# A minibinder for TusD: review of the interface edits

An isoleucine on a helix near the end of the chain stood out at the site on TusD, a sulfurtransferase complex subunit from Chloroflexota. The starting 93-residue minibinder gathered a helix and a loop around it. All structures and outcomes here were computational predictions, and none was measured in a laboratory.

Target sequence: MRFSILVLESPYQRQAADSAYRFARAVLEKGHQIRGIFFYMNGVHNANKYQKPPGERNLGTLWTQLQQEHNLDFVACIAASTWRGMNEDLALPGFRIAGLGQLALMIQESDRLVTFGG

Starting binder sequence: GNFYVKFTRASAKSRASKYPGLLGDEDVEEDEEDFEFSGLSPVIALVAAVKPEDKPFAIIYVKDGEYDIDDLLDIVEKLEDSDVYVINIIIPR

A model of the two together, with the target as the first chain:
Amino acid sequence: MRFSILVLESPYQRQAADSAYRFARAVLEKGHQIRGIFFYMNGVHNANKYQKPPGERNLGTLWTQLQQEHNLDFVACIAASTWRGMNEDLALPGFRIAGLGQLALMIQESDRLVTFGG
Amino acid sequence: GNFYVKFTRASAKSRASKYPGLLGDEDVEEDEEDFEFSGLSPVIALVAAVKPEDKPFAIIYVKDGEYDIDDLLDIVEKLEDSDVYVINIIIPR
Repeated sequence: MRFSILVLESPYQRQAADSAYRFARAVLEKGHQIRGIFFYMNGVHNANKYQKPPGERNLGTLWTQLQQEHNLDFVACIAASTWRGMNEDLALPGFRIAGLGQLALMIQESDRLVTFGG
Repeated sequence: GNFYVKFTRASAKSRASKYPGLLGDEDVEEDEEDFEFSGLSPVIALVAAVKPEDKPFAIIYVKDGEYDIDDLLDIVEKLEDSDVYVINIIIPR
């Protein structure tokens, strides 16, 4: 089965971003495919390379490791990034910034769209 | 893990309203206001634009919470395809 994942929440705010990461790992471990992960609204902050959570595992590092291990397509929304001061200079390796047209392609090429929000 | 699946559309809300006591353990709740409050309207428009109405596609929204990821994946795999206007909202306990 092929999945796309939509992430709406910042890391460390609550559980949603971490749950999306763990879900992506479980999907791949079970032998499914990930077409892409789109980071939307506050979710664009998952792509920030300056994450330094005291006493917590670094979700940014975990995202980049996942992307590199499986050569996944990670997109942070350009409009949402602009609103929130996120840009290419701040992005972790493995993230690109692009528009909702990429989400449309991910939807078109997937069996499931799974959204993690509040 | 225990989850509730909530449908957001008139048809799913109609089922939940008709059988409130009967669906207590497997509560099916529909609320278009909660969905629109979540800000997913642009995503619904994209799905409608790229998926034909007569071709089933599962749109799944997982509410924030603590749960077993493997149990979530089991639910997501087993959810039936629906038309593009039915949102499956998974609510952790």

That residue was the target's Ile107. Elsewhere, the binder's Ile60 and Val62 paired with the target strand around Thr115, while binder helix 3 lay against the target's Phe23 and Lys30. Each variant edited the working design, the best binder up to that point, and was compared with it.

## 1. p.Tyr85Pro

Our calculations indicated that p.Tyr85Pro disfavored complex formation. The binder's loop tyrosine had made no steady target contact, and proline only grazed the target's Leu113. Hydrogen bonds to the target's Gln15, Gly117 and Gly118 disappeared, so the rigid proline may have acted indirectly, through the binder's backbone.

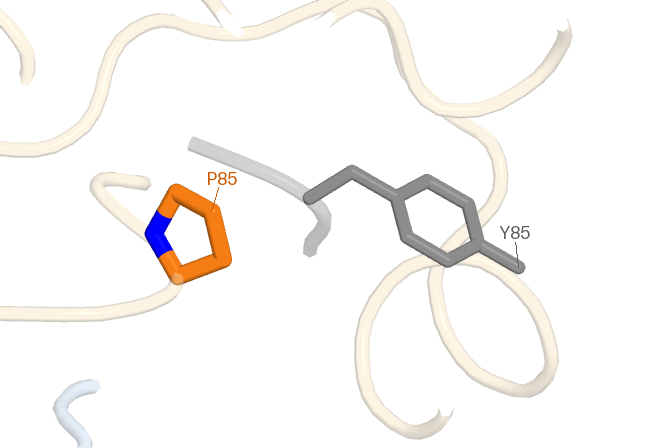
The p.Tyr85Pro site, with the old binder overlaid on the new pose, old side chain gray and new orange; target residues, blue in other close-ups, are too distant to appear. Each close-up shows one of several predicted models, with close polar atoms joined by dashes; the text counts only contacts that most of the models share.

## 2. p.Phe57Ile

With p.Phe57Ile applied, predicted binding was enhanced. The binder's loop phenylalanine had rested on the target's Ile107, Asp111, Arg112 and Leu113, whereas isoleucine made no steady contact. The pose shifted: binder Val43 reached target Tyr40 and binder Glu80 reached target Met1, while binder Leu46 left target Leu100.

The binder's Tyr85 now occupied the vacated patch, and its Ile87 paired with the target strand. Removing the ring plausibly allowed this arrangement. The variant became the working design.

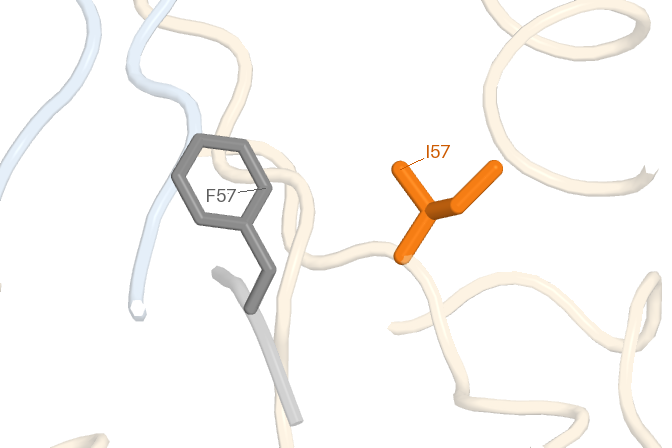
The p.Phe57Ile site, with the old binder overlaid on the new pose and no target residue near enough to draw.

## 3. p.Tyr85Ile

What p.Tyr85Ile did to predicted binding was reduce it sharply. The binder's tyrosine had covered the target's Ile107, Asp111, Arg112 and Leu113, with hydrogen bonds to Ser110 and the backbones of Ile107 and Leu113. Isoleucine made only backbone bonds, to target Leu113 and Thr115. The short, branched side chain probably could not cover the patch.

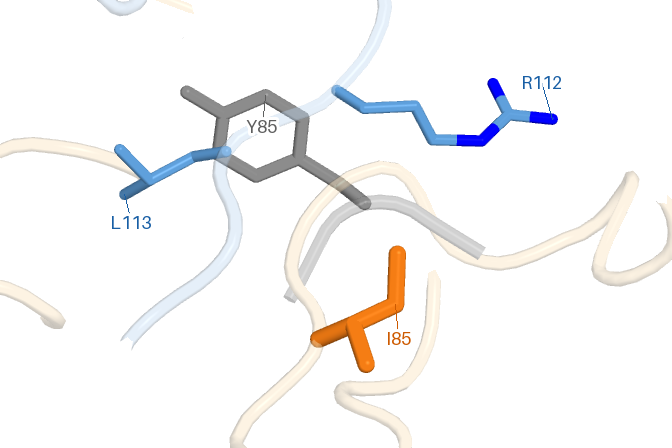
The p.Tyr85Ile edit by target Arg112 and Leu113, with the old binder overlaid on the new pose.

## 4. p.Tyr85Met

In the models, p.Tyr85Met seemed to hurt binding badly. Methionine touched the same target patch and kept the backbone pairing with Leu113, but lacked the hydrogen bonds to Ile107 and Ser110. Either those bonds mattered, or a flexible chain was a poor substitute for a flat ring.

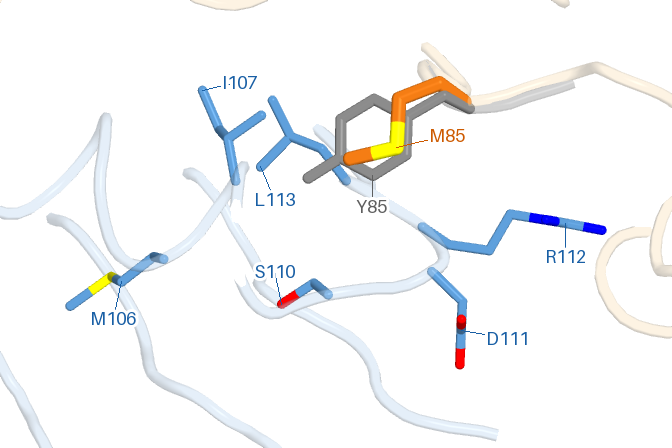
The p.Tyr85Met edit among target Ile107, Ser110, Asp111, Arg112 and Leu113.

## 5. p.Val86Ile

When p.Val86Ile was introduced, the computed complex was about as tight as before. Both side chains, on binder strand 3, only brushed the target's Leu113 and Thr115, so the extra carbon apparently had little to engage. The working design kept valine.

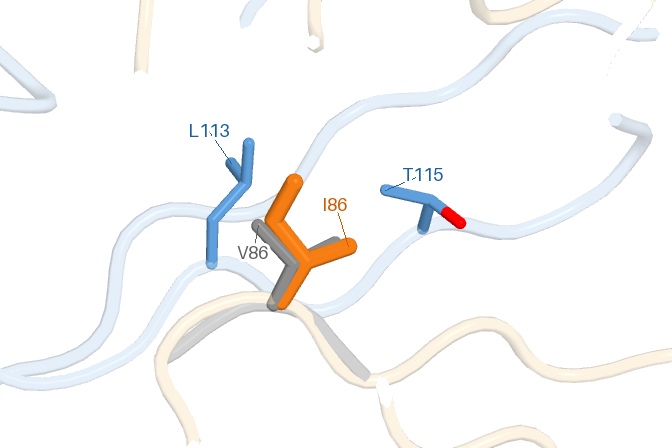
The p.Val86Ile edit beside target Leu113 and Thr115.

## 6. p.Pro42Lys

The p.Pro42Lys variant was predicted to leave the binder much less able to bind. Proline and lysine alike, in binder helix 2, merely skimmed the target's Tyr40, and binder Tyr85 lost its bond to target Ser110. These contacts did not explain so large a drop; proline may have helped shape the helix.

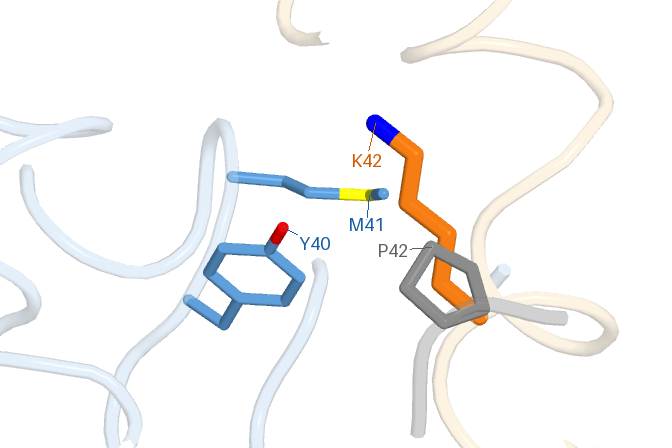
The p.Pro42Lys edit near target Tyr40 and Met41.

## 7. p.Ser38Leu and p.Ile69Tyr

Calculations indicated that p.Ser38Leu with p.Ile69Tyr strongly disfavored complex formation. In a binder loop, Ser38 had lacked steady contact, and leucine just reached target Gly118. On binder helix 3, Ile69 had nestled against target Arg22 and Phe23; tyrosine instead touched and hydrogen-bonded to Arg25, Ala26 and Glu29.

The pose shifted, and binder Leu73 left target Phe23 and Val27. The bulkier ring may have displaced the helix, though neither edit was tested alone.

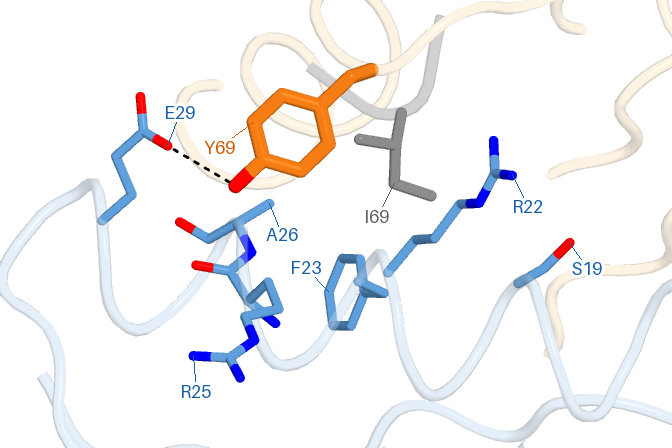
The p.Ile69Tyr edit with target Arg22, Phe23, Arg25, Ala26 and Glu29.

## 8. p.Tyr85Phe and p.Arg93Glu

With p.Tyr85Phe and p.Arg93Glu applied, predicted binding was roughly maintained. Phenylalanine covered the target patch and paired with Leu113, without the hydroxyl's bonds to Ile107 and Ser110. At the binder's C-terminus, arginine's backbone bonds to target Gln15 gave way to a glancing contact between glutamate and target Arg14. The lost bonds appeared dispensable, but neither edit was adopted.

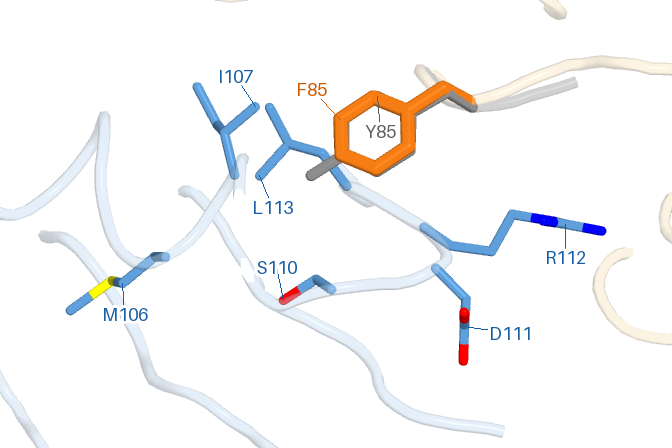
The p.Tyr85Phe edit against target Ile107, Ser110, Asp111, Arg112 and Leu113.

## 9. p.Glu80Asp and p.Tyr85Arg

The computed effect of p.Glu80Asp with p.Tyr85Arg was a large reduction in binding. On binder helix 3, the shorter aspartate lost glutamate's contact with target Met1 and scarcely met Arg112. Arginine at binder position 85 retained only the backbone pairing with target Leu113. Uncovering the patch was a plausible cause, but the two edits could not be separated.

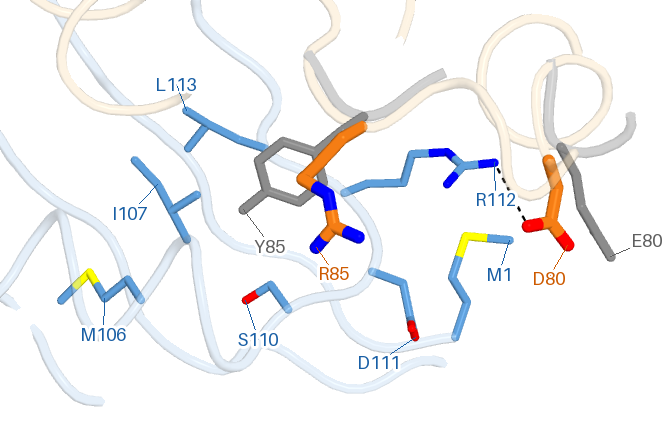
The p.Tyr85Arg and p.Glu80Asp edits with target Met1, Ile107, Asp111, Arg112 and Leu113.

## 10. p.Asn88Leu

The p.Asn88Leu edit seemed very harmful to modelled binding. Asparagine on binder strand 3 had hydrogen-bonded to target Thr115. Leucine instead leaned on target Val114 and made the backbone bonds to Leu113 and Thr115 that binder Ile87 had made. This suggested that the strand had slipped in register, and binder Lys51 also lost its hold on target Ile107.

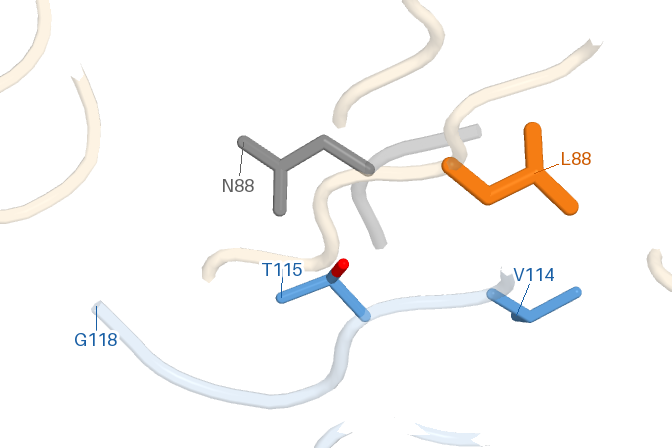
The p.Asn88Leu edit near target Val114, Thr115 and Gly118.

## 11. p.Glu77Trp and p.Ile87Tyr

When p.Glu77Trp and p.Ile87Tyr were introduced, the predicted complex was far weaker. On binder helix 3, tryptophan traded glutamate's salt bridge to target Lys30 and hydrogen bond to His32 for packing against those residues and Val27. Tyrosine kept binder Ile87's strand pairing and added contact with target Arg112 and Val114.

Binder Asp74 also lost its bridge to target Lys30. The added bulk apparently did not repay the lost polar contacts, although each edit's share was unknown.

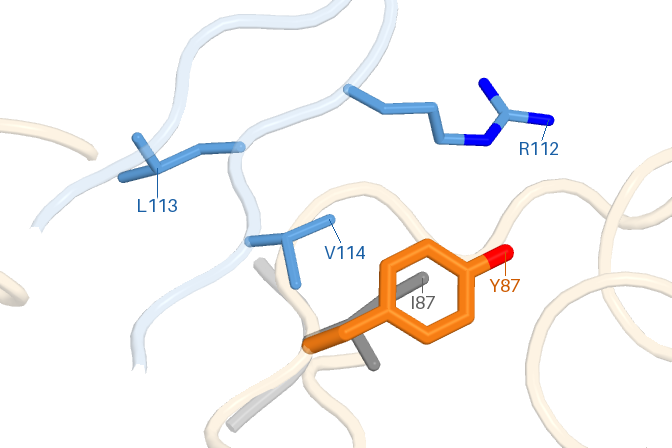
The p.Ile87Tyr edit beside target Arg112, Leu113 and Val114.

## 12. p.Val76Ala

The p.Val76Ala variant was expected to bind much less well. Valine on binder helix 3 had touched the target's Phe3 and Phe23. Alanine kept Phe3 and gained a backbone bond to target Arg112, but lost Phe23. The pose shifted and binder Lys51 left target Ile107, suggesting that valine's fit against both rings helped seat the binder.

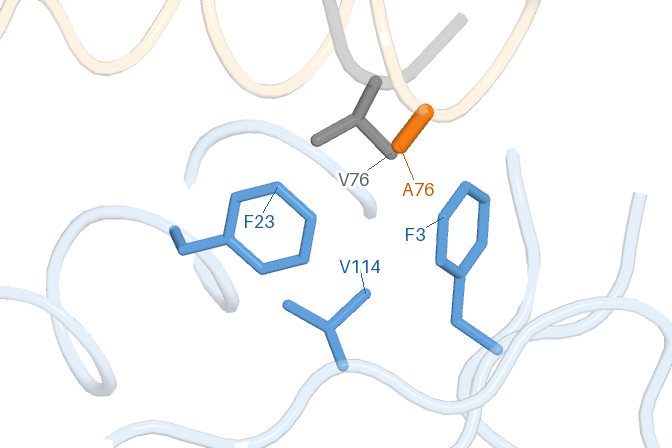
The p.Val76Ala edit with target Phe3, Phe23 and Val114.

## 13. p.Tyr85Phe

Our calculations indicated that p.Tyr85Phe alone was about neutral toward complex formation. The ring again covered the target patch from Ile107 to Leu113 without the hydroxyl's bonds. Methionine had lacked the same bonds and fared far worse, so ring shape was the likelier requirement. The working design kept tyrosine.

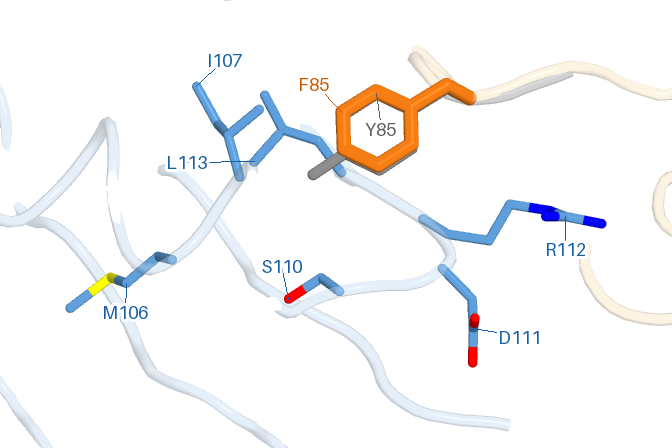
The lone p.Tyr85Phe edit against target Ile107, Ser110, Asp111, Arg112 and Leu113.

## 14. p.Glu77Val

With p.Glu77Val applied, predicted binding was reduced. The binder's glutamate had bonded to target Lys30 and His32, while valine only grazed Met1, Phe3, His32 and Arg112. Binder Asp74's bridge to target Lys30 vanished too. As with tryptophan, a neutral side chain seemed unsuited to this basic edge of the site.

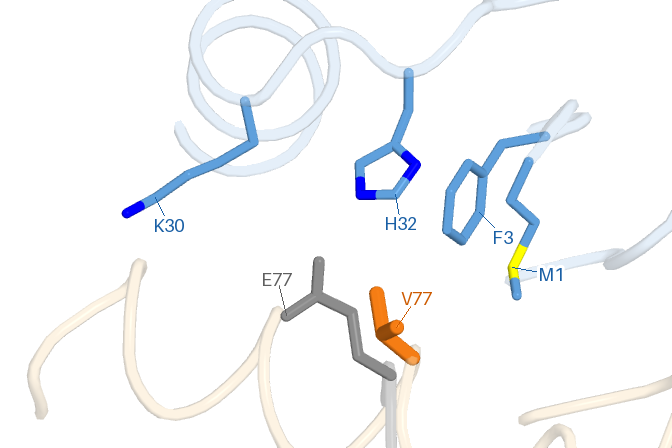
The p.Glu77Val edit near target Met1, Phe3, Lys30 and His32.

## 15. p.Ile87Thr

What p.Ile87Thr did to computed binding was cut it severely. Isoleucine on binder strand 3 had paired with the backbone of target Leu113 and Thr115; threonine hardly reached Thr115. Binder helix 2 also lost contacts with target Tyr40, Ala104 and Ile107. Threonine can make the same backbone bonds, so the smaller, polar side chain probably failed to hold the strand in place.

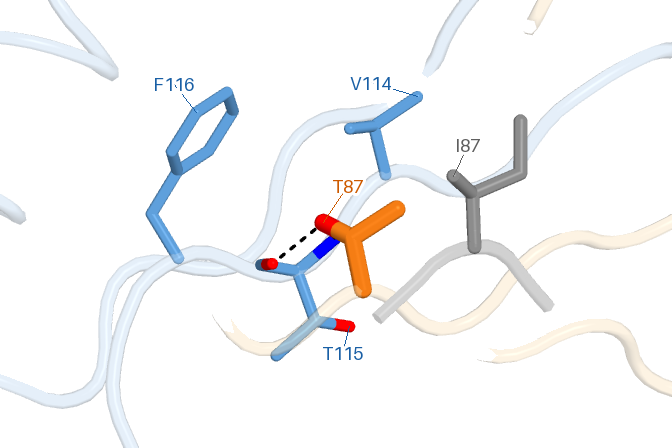
The p.Ile87Thr edit by target Val114, Thr115 and Phe116, with the old binder overlaid on the new pose.

## 16. p.Val76Leu and p.Tyr85Trp

Together, p.Val76Leu and p.Tyr85Trp seemed to hurt predicted binding greatly. Leucine kept valine's contact with target Phe23 but lost Phe3. Tryptophan touched only target Ile107 and Leu113, without tyrosine's hydrogen bonds or strand pairing. Binder Lys51 also lost its bonds to the target backbone. Either larger side chain may have been a poor fit.

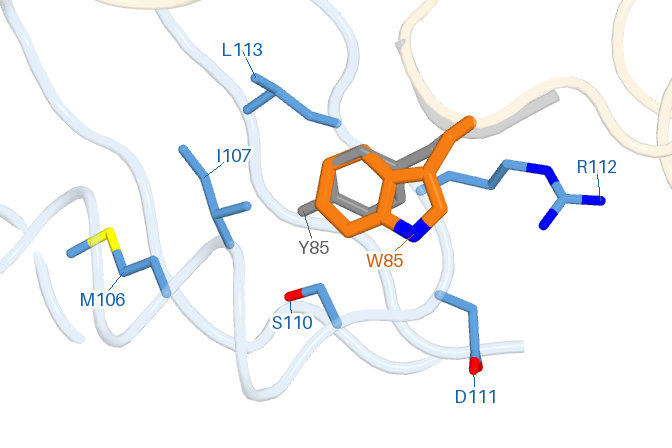
The p.Tyr85Trp edit among target Ile107, Ser110, Asp111, Arg112 and Leu113.

## 17. p.Lys51Arg and p.Ile57Leu

When p.Lys51Arg and p.Ile57Leu were introduced, the predicted complex was tighter. In the binder loop after helix 2, arginine repeated lysine's packing on target Ile107 and its bonds to the backbone of Ile107 and Ser110. Leucine, like isoleucine, made no steady contact. Binder Leu72 gained target Phe23, while binder Val50 lost target Ala104.

Arginine's broad charged group may suit backbone carbonyls at a helix end, but the contacts did not settle which edit helped. Both entered the working design.

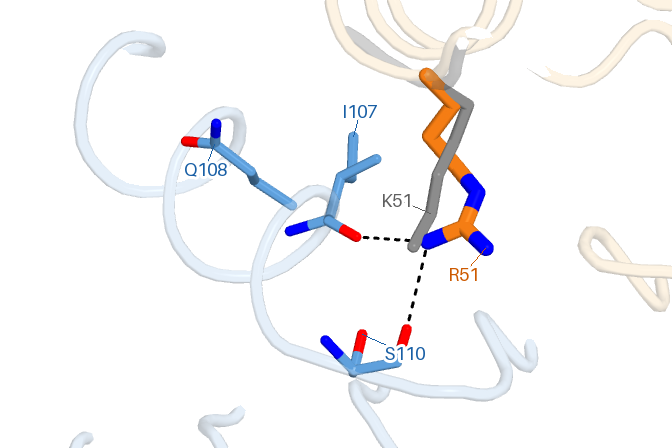
The p.Lys51Arg edit beside target Ile107, Gln108 and Ser110.

## 18. p.Glu36Asp

The p.Glu36Asp variant was predicted to leave the binder far less able to bind. Neither acid at this binder loop position touched the target steadily, so the contacts offered no explanation. The working design kept glutamate.

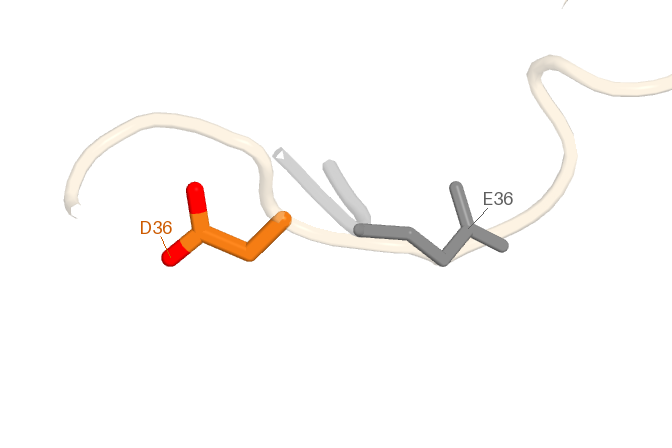
The p.Glu36Asp site, with no target residue near enough to draw.

## The final design and what the target wants

Variant 17 was the best overall, differing from the start by p.Lys51Arg and p.Phe57Leu. Its interface was modelled with confidence, and its predicted binding was far better than that of the starting binder.

Final binder sequence: GNFYVKFTRASAKSRASKYPGLLGDEDVEEDEEDFEFSGLSPVIALVAAVRPEDKPLAIIYVKDGEYDIDDLLDIVEKLEDSDVYVINIIIPR

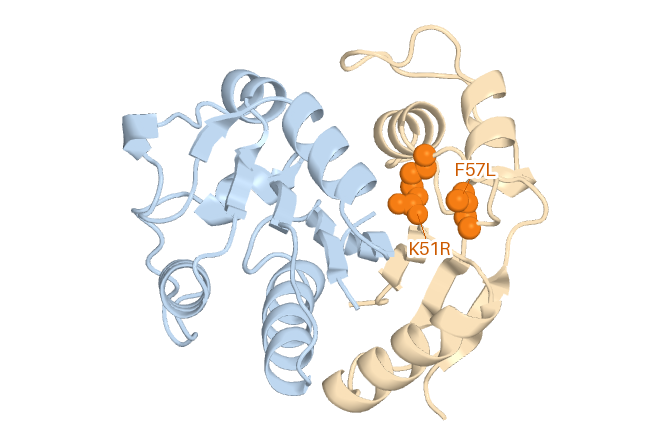
The whole final complex, with the target pale blue, the binder pale orange and the side chains changed from the start as orange spheres.

The predictions favored a tyrosine or phenylalanine ring at binder position 85, over the target's Ile107, Asp111, Arg112 and Leu113, with an aliphatic residue at 57 leaving that patch free. Beside it, binder strand 3 paired with the target's Leu113 and Thr115, best with hydrophobic Ile87 and polar Asn88. Binder Val43, Leu46, Val47 and Val50 supplied a nonpolar face for the target's Leu103 and Ile107, and basic Arg51 bonded to the nearby target backbone.

On helix 3, the models favored the binder's aliphatic Ile69, Leu72, Leu73 and Val76 around target Phe23, with acidic Asp74 and Glu77 facing target Lys30. They argued against non-aromatic residues at binder position 85, a smaller side chain at 76, loss of the acid at 77, and changes to Ile87 or Asn88. Larger residues at 69, 76 and 85 were suspect, though tried only in paired edits. Binder Glu36 and Pro42 were also best left alone despite making little or no contact.